# Shaping a minibinder against ribosomal protein mL53

Target, large ribosomal subunit protein mL53 from Smittium megazygosporum: MLDQVRKVTARFNSFSRTSISTRVLLNLLMTKTNLNSNPACVFDIKQYSELDQKPQLQITFKDNHVMSIKPEKYPPQDLYQSIFKYTKRLKHLEDIGR

Starting binder, 84 residues: GEEEEEELAQIFPLSFPGNPNVKVEFDFHVNKKEFLKYLKIAIKDLEEEMKFYKKDDPDQREFYKNVKKAKKKAKKILKKRESQ

Predicted complex (target, then binder):
């Protein structure tokens, strides 16, 4: 999965209800299988406690597209599948030389 | 303070297998009076996180176990501090 992902950027308040979906999604992305598929993928994660810091969850793909995610709106499994679907599209394009 | 902030940071498990490309930073500002409040919030959030994992899935079962262990550790810290 991560073979089409360059970077995962996450900034979230660890003591906010919105952090739950972000933590679940990050765990799903960091399985052994996923990490081994691209050991060069960068995870840049900052957890904070202050309310004035801006939350961020972004997936930067190999084609430099940035998917900005609002994890509180969707179940984390659905977000994972959306990312997976995009990586499958990129893999297909790579396979046909586009 | 620093001691409370470090204890809170150790509670939030993510799968970090020592990969040099995985950078985790904690920017917690928690004083001693707020520590028990934040600890209780963390315990509640970990309890809610456990509900997302399907224990029948091997990968999700591992995540469930890690979060349950983190919740147990946090509860132990809370019980110790409330007894003082």
């Amino acid at each position: 999965m991560l073979d089409q992902v360059r970077k995962v950027t996450a900034r979230f308040n660890s003591f906010s209800r919105t952090s739950i979906s972000t933590r679940v999604l990050l765990n799903l992305l960091m399985t052994k299988t996923n990490l081994n598929s691209n050991p060069a993928c960068v995870f840049d994660i900052k957890q904070y406690s202050e309310l004035d810091q801006k939350p961020q969850l972004q997936i930067t793909f190999k084609d430099n597209h940035v998917m900005s995610i609002k994890p509180e709106k969707y179940p984390p499994q659905d977000l994972y599948q959306s990312i997976f679907k995009y990586t499958k599209r990129l893999k297909h394009l790579e396979d046909i030389g586009r | 303070g620093e001691e409370e902030e470090e204890e809170l940071a150790q509670i939030f498990p993510l799968s970090f297998p020592g990969n040099p490309n995985v950078k985790v930073e904690f920017d917690f500002h928690v004083n001693k009076k707020e520590f028990l409040k934040y600890l209780k919030i963390a315990i509640k959030d970990l309890e809610e996180e456990m509900k997302f994992y399907k224990k029948d899935d091997p990968d999700q079962r591992e995540f469930y176990k890690n979060v349950k262990k983190a919740k147990k550790k946090a509860k132990k810290i809370l019980k110790k501090r409330e007894s003082q």

The site combines the target's helical face around Ile20, Arg23, Val24 and Asn27, an exposed Phe15, and a strand running from Val42 to Tyr48. The binder pairs its own strand with that one and lays its helices alongside. Every structure and binding outcome here is a prediction, with no measurement behind it. Each trial modifies the best design so far, called the parent sequence.

## 1. Binder position 52

Changing phenylalanine 52 to glutamine makes predicted affinity fall sharply. The ring in the binder's second helix covers target Ile20, Val24 and Pro76, whereas glutamine only grazes target Arg17. Losing that hydrophobic cover seems costly in this background, and the parent sequence stays.

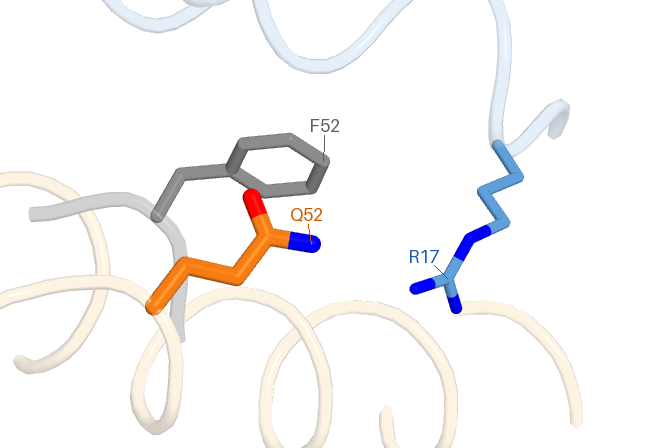
Phenylalanine 52 to glutamine near target Arg17, with the old binder laid onto the new pose; the old side chain is gray, the new orange and the target blue. Each close-up shows one of several predicted models, with close polar atoms joined by dashes; the discussion ignores those that don't recur across predictions.

## 2. Binder positions 14, 22, 27 and 49

With leucine 14 to phenylalanine, valine 22 to isoleucine, aspartate 27 to serine and glutamate 49 to tyrosine, the modelled interface deteriorates. Binder Phe14 and Ile22 both reach target Met30, but Ser27 and Tyr49 give up salt bridges to target Lys46 and Arg23. The added packing may not repay the lost charge pairing.

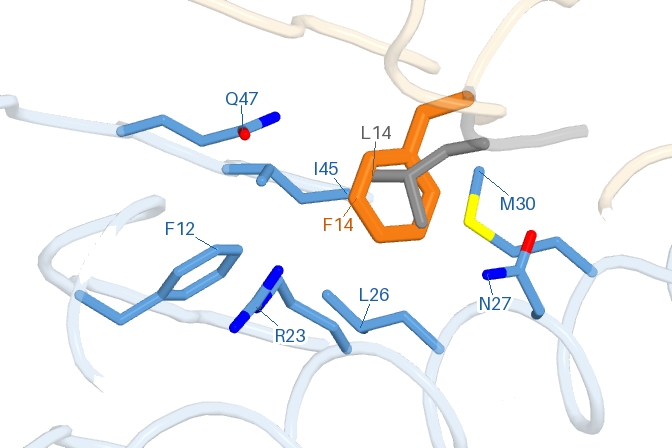
Leucine 14 to phenylalanine among target Arg23, Leu26, Asn27, Met30 and Ile45.

## 3. Binder positions 23, 28, 38 and 49

Lysine 23 to phenylalanine, phenylalanine 28 to tyrosine, tyrosine 38 to glutamine and glutamate 49 to phenylalanine are together predicted to be severely damaging. No reliable pose emerges, so the cause is unclear. In the parent sequence, the rings at 28 and 38 flank target Phe15, and Glu49 pairs with target Arg23.

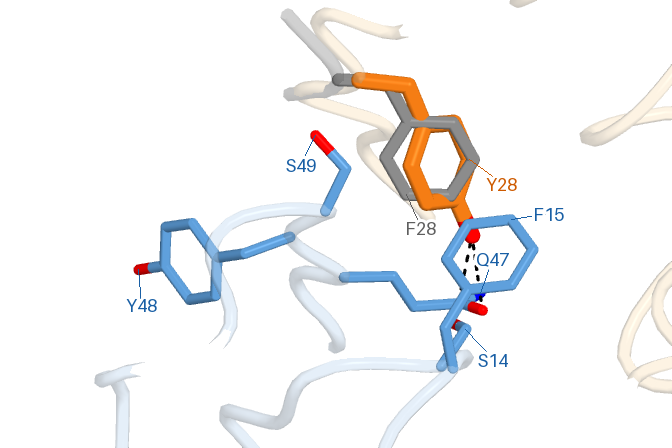
Phenylalanine 28 to tyrosine, with target Ser14, Phe15 and Gln47 to Ser49.

## 4. Binder positions 8, 14, 26 and 53

After leucine 8 to proline, leucine 14 to glutamate, phenylalanine 26 to tyrosine and tyrosine 53 to asparagine, the design is far less likely to bind, by the model. Its placement is uncertain. Proline could disrupt the binder's first helix, and Glu14 puts a charge where leucine touches target Leu26 and Ile45.

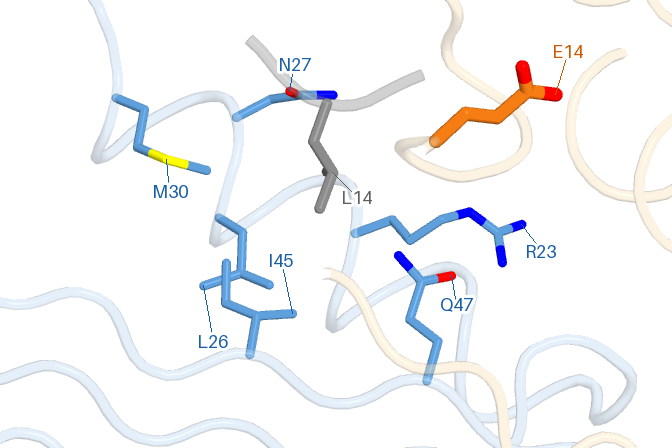
Leucine 14 to glutamate, laid onto the earlier pose, near target Arg23, Leu26 and Ile45.

## 5. Binder positions 12, 14, 21 and 26

Combining phenylalanine 12 to tyrosine, leucine 14 to tryptophan, asparagine 21 to valine and phenylalanine 26 to serine sends predicted affinity steeply down. Binder Tyr12 keeps its contacts, but Trp14 leaves target Leu26 and Ile45, and Ser26 hardly reaches target Gln47. Binder Val21 loses the hydrogen bonds to target Pro39 and Phe43, which may loosen the end of the paired strands.

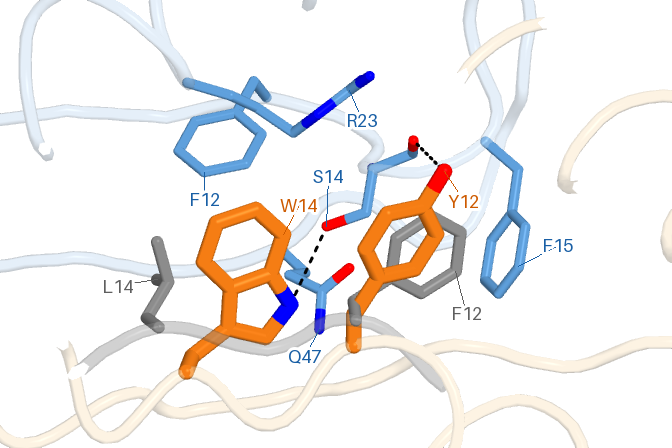
Leucine 14 to tryptophan and phenylalanine 12 to tyrosine near target Phe12, Phe15 and Arg23, with the old binder laid onto the new pose.

## 6. Binder position 63

Phenylalanine 63 to isoleucine is predicted to be advantageous, and this becomes the parent sequence. The side chain, in the third helix, keeps target Asn27 and trades Thr31 for Leu28. Binder Tyr53 also gains target Leu28, and Val22 gains target Met30, suggesting that the smaller side chain lets the surfaces settle together.

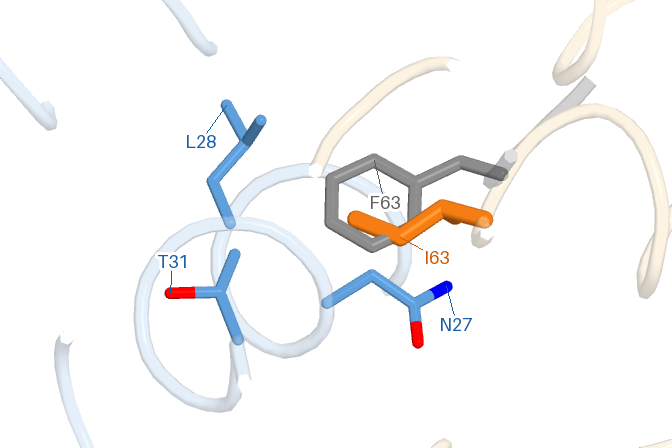
Phenylalanine 63 to isoleucine beside target Asn27, Leu28 and Thr31.

## 7. Binder positions 19, 24, 38 and 49

The modelled interface deteriorates badly with asparagine 19 to phenylalanine, valine 24 to isoleucine, tyrosine 38 to arginine and glutamate 49 to aspartate. The shorter Asp49 still pairs with target Arg23 but loses the hydrogen bond to target Asn27. The other positions keep or add contacts, so the size of the drop is hard to explain.

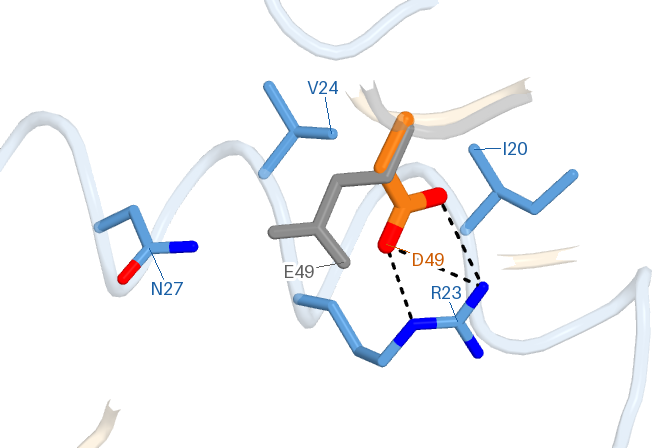
Glutamate 49 to aspartate facing target Ile20, Arg23, Val24 and Asn27.

## 8. Binder positions 8, 19, 38 and 42

Leucine 8 to arginine, asparagine 19 to valine, tyrosine 38 to leucine and alanine 42 to methionine lower predicted affinity greatly. Binder Leu38 and Met42 still touch target Phe15, but binder Arg8 and Ile41 come away from it. The hydrophobic enclosure of that ring probably suffers.

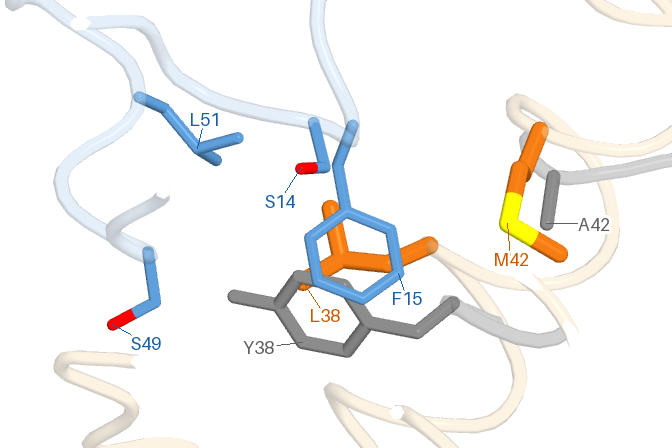
Tyrosine 38 to leucine and alanine 42 to methionine near target Phe15 and Leu51.

## 9. Binder position 27

Aspartate 27 to methionine is predicted to be tolerated, with no clear gain, so the parent sequence stands. Methionine loses target Lys46 but keeps the packing on Tyr48 and the backbone bond to Gln47. This strand position apparently does not need its charge.

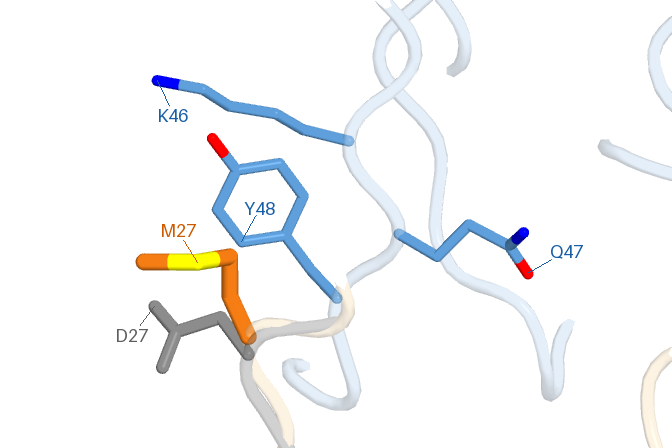
Aspartate 27 to methionine alongside target Lys46, Gln47 and Tyr48.

## 10. Binder positions 23, 25, 27 and 59

With lysine 23 to methionine, glutamate 25 to arginine, aspartate 27 to histidine and aspartate 59 to alanine, binding is much less likely, by the model. The strands stay paired, and binder Arg25 bridges to target Asp44, but it also nears target Arg11. That repulsion may contribute, as may Ala59 losing the hydrogen bond to target Thr33.

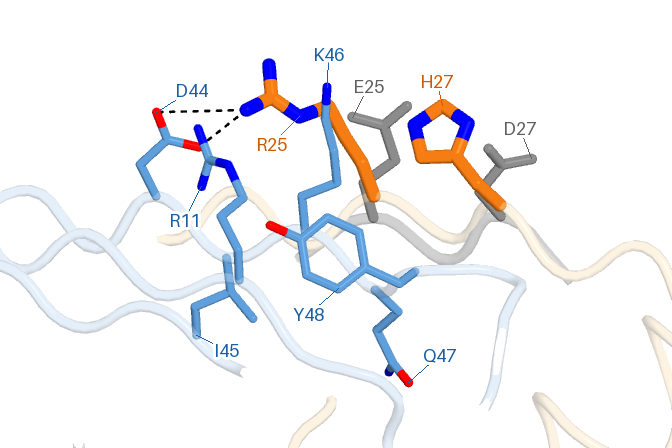
Glutamate 25 to arginine and aspartate 27 to histidine, with target Arg11 and Asp44 to Tyr48.

## 11. Binder position 28

Predicted affinity falls on changing phenylalanine 28 to histidine. The smaller, more polar ring in this loop keeps target Tyr48 and Ser49 but lets go of Ser14, Phe15 and Gln47. As the only change, it suggests that this pocket prefers a full hydrophobic ring.

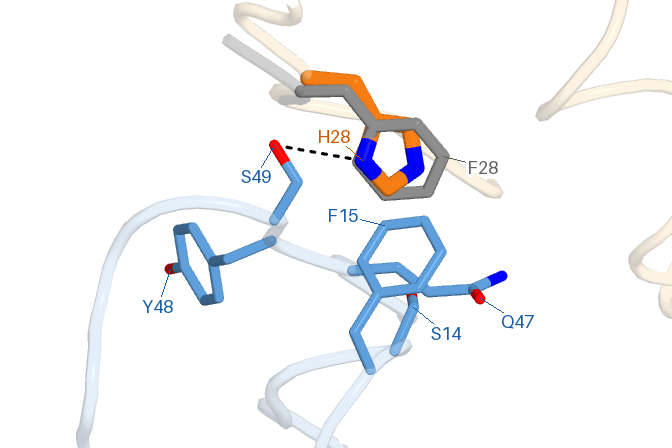
Phenylalanine 28 to histidine beside target Ser14, Phe15 and Gln47 to Ser49.

## 12. Binder positions 24, 25, 49 and 63

Valine 24 to serine, glutamate 25 to aspartate, glutamate 49 to tyrosine and isoleucine 63 to arginine are predicted to be very damaging. Binder Ser24 barely reaches target Ile45, Asp25 leaves target Lys46, and Arg63 leaves target Leu28. Binder Tyr49 hydrogen bonds to target Arg23 but cannot balance its charge. Any of these losses could matter.

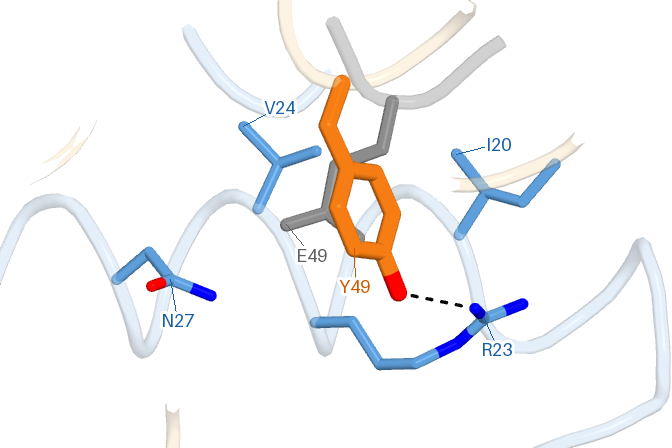
Glutamate 49 to tyrosine facing target Ile20, Arg23, Val24 and Asn27.

## 13. Binder positions 15, 19, 45 and 52

With serine 15 to alanine, asparagine 19 to glutamate, aspartate 45 to asparagine and phenylalanine 52 to glutamine, predicted affinity rises, and all are carried forward. Binder Asn45 exchanges a salt bridge with target Arg17 for hydrogen bonds to the backbone of target Ser14 and Ser16. Ala15 and Glu19 contribute little directly.

Binder Gln52, so costly in trial 1, here retains target Val24 and a backbone bond to Gln77. Its effect seems to depend on the surrounding sequence.

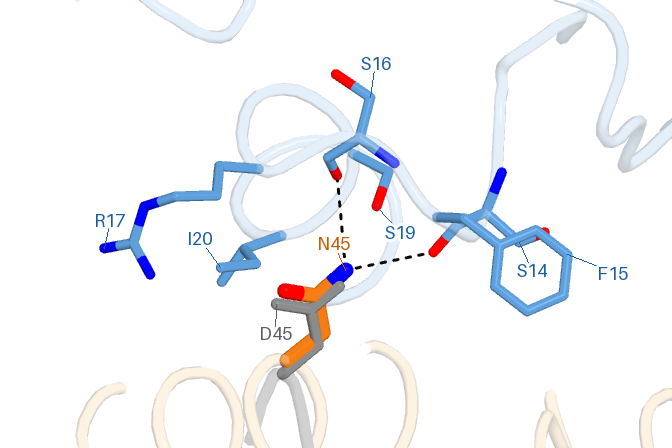
Aspartate 45 to asparagine near target Ser14, Ser16, Arg17 and Ile20.

## 14. Binder positions 21, 24, 46 and 60

The modelled interface improves with asparagine 21 to arginine, valine 24 to leucine, leucine 46 to phenylalanine and glutamine 60 to glutamate, giving a new parent sequence. Binder Arg21 hydrogen bonds to the backbone of target Leu35, Asn38 and Pro39, plausibly capping the end of that helix. Binder Phe46 and Phe16 now pack against target Arg23, while Leu24 and Glu60 keep target Ile45 and Leu28, respectively. The credit belongs to the group.

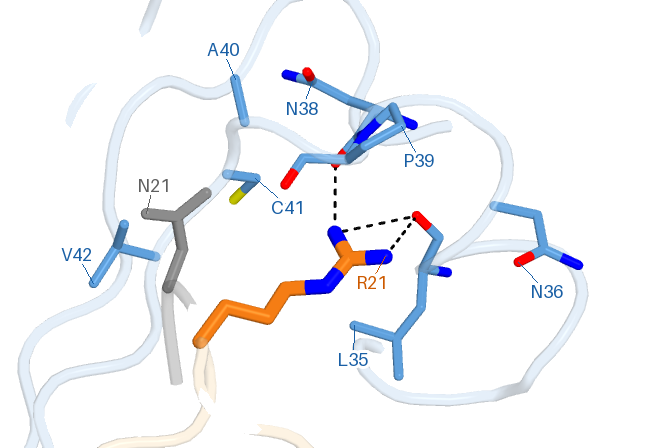
Asparagine 21 to arginine near target Leu35, Asn38 and Pro39.

## 15. Binder positions 45, 46, 49 and 53

Asparagine 45 to tryptophan, phenylalanine 46 to valine, glutamate 49 to asparagine and tyrosine 53 to glutamate make the design far less likely to bind, by the model. No dependable pose results. All the original residues face the target helix from Ile20 to Asn27, so removing rings and the partner of target Arg23 together may undo that patch.

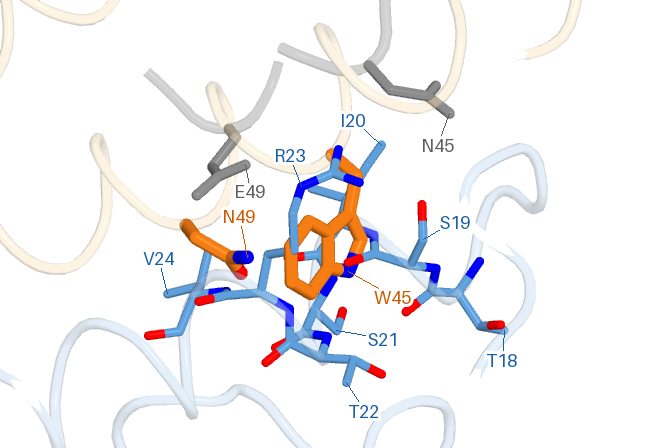
Asparagine 45 to tryptophan and glutamate 49 to asparagine, laid onto the earlier pose, near target Ile20, Arg23 and Val24.

## 16. Binder position 38

Tyrosine 38 to lysine leaves predicted affinity essentially level and is not kept. Lysine still packs on target Phe15, presumably through its aliphatic stem, so a ring appears optional here.

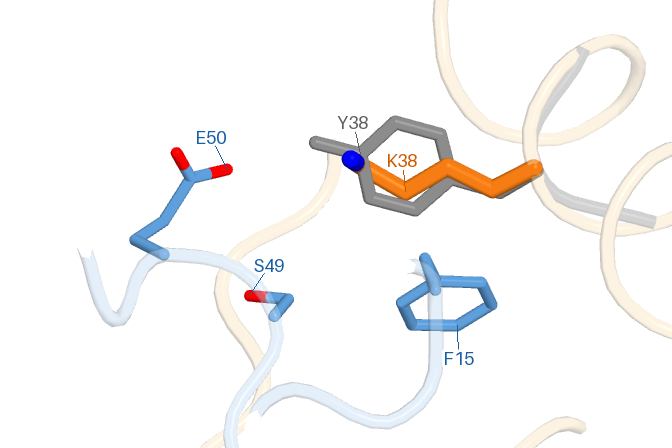
Tyrosine 38 to lysine beside target Phe15, Ser49 and Glu50.

## 17. Binder positions 8, 12, 17 and 25

Predicted affinity drops heavily with leucine 8 to tyrosine, phenylalanine 12 to leucine, proline 17 to leucine and glutamate 25 to tyrosine. Binder Tyr8 adds hydrogen bonds, but Leu12 leaves target Phe15, Leu17 leaves target Leu35, and Tyr25 loses the backbone bond to target Gln47. The damage looks distributed across the site.

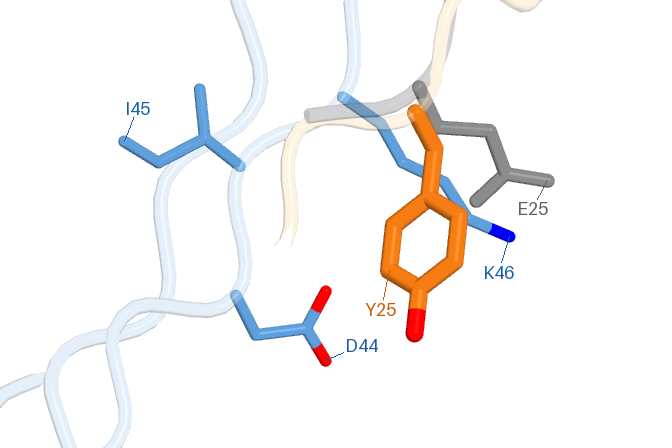
Glutamate 25 to tyrosine alongside target Asp44, Ile45 and Lys46.

## 18. Binder positions 12, 21, 23 and 49

Phenylalanine 12 to leucine, arginine 21 to leucine, lysine 23 to glutamate and glutamate 49 to aspartate are predicted to be highly damaging. Without a trustworthy pose, I can only suggest causes: binder Leu21 cannot supply arginine's side-chain hydrogen bonds, and Glu23 would sit near the like-charged target Asp44.

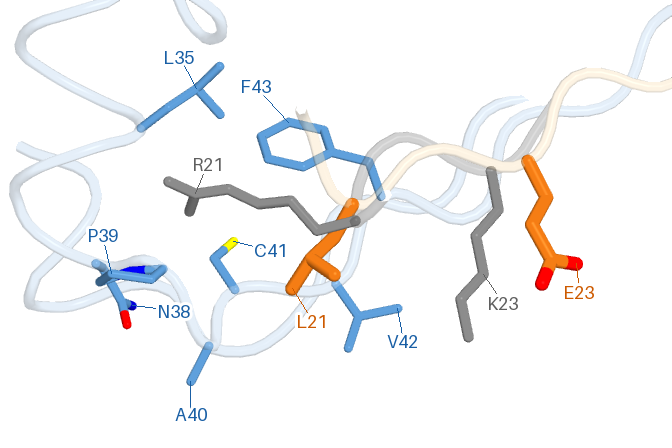
Arginine 21 to leucine and lysine 23 to glutamate, with target Leu35 and Asn38 to Phe43.

## The best design and what the target wants

The best design comes from trial 14 and includes the changes from trials 6 and 13. Its modelled interface is confident and much improved over the start.

Final sequence: GEEEEEELAQIFPLAFPGEPRVKLEFDFHVNKKEFLKYLKIAIKNFEEEMKQYKKDDPDEREIYKNVKKAKKKAKKILKKRESQ

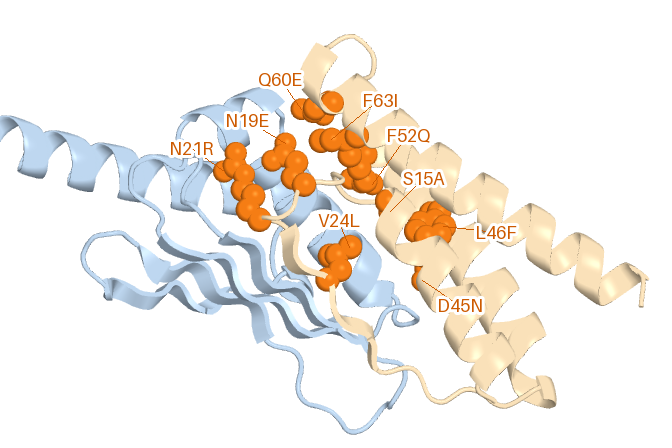
The final complex, with the target pale blue, the binder pale orange and side chains that differ from the start as orange spheres.

The predictions favor a binder whose residues 21 to 27 pair with the target's strand, with an aliphatic side chain at 24 against target Ile45 and arginine at 21 reaching the backbone around target Pro39. They favor enclosing target Phe15 with binder Leu8, Phe12, Phe28 and Ile41. Along the target helix, they favor binder Phe16 and Phe46 against target Arg23, Glu49 pairing with its charge, and a compact isoleucine at 63.

Binder positions 27 and 38 accept methionine and lysine, while 52 depends on context. Histidine at 28 is best avoided. So, more tentatively, are replacing Glu49, putting charge at 8 or 14, and placing arginine at 25, since these are seen only alongside other changes.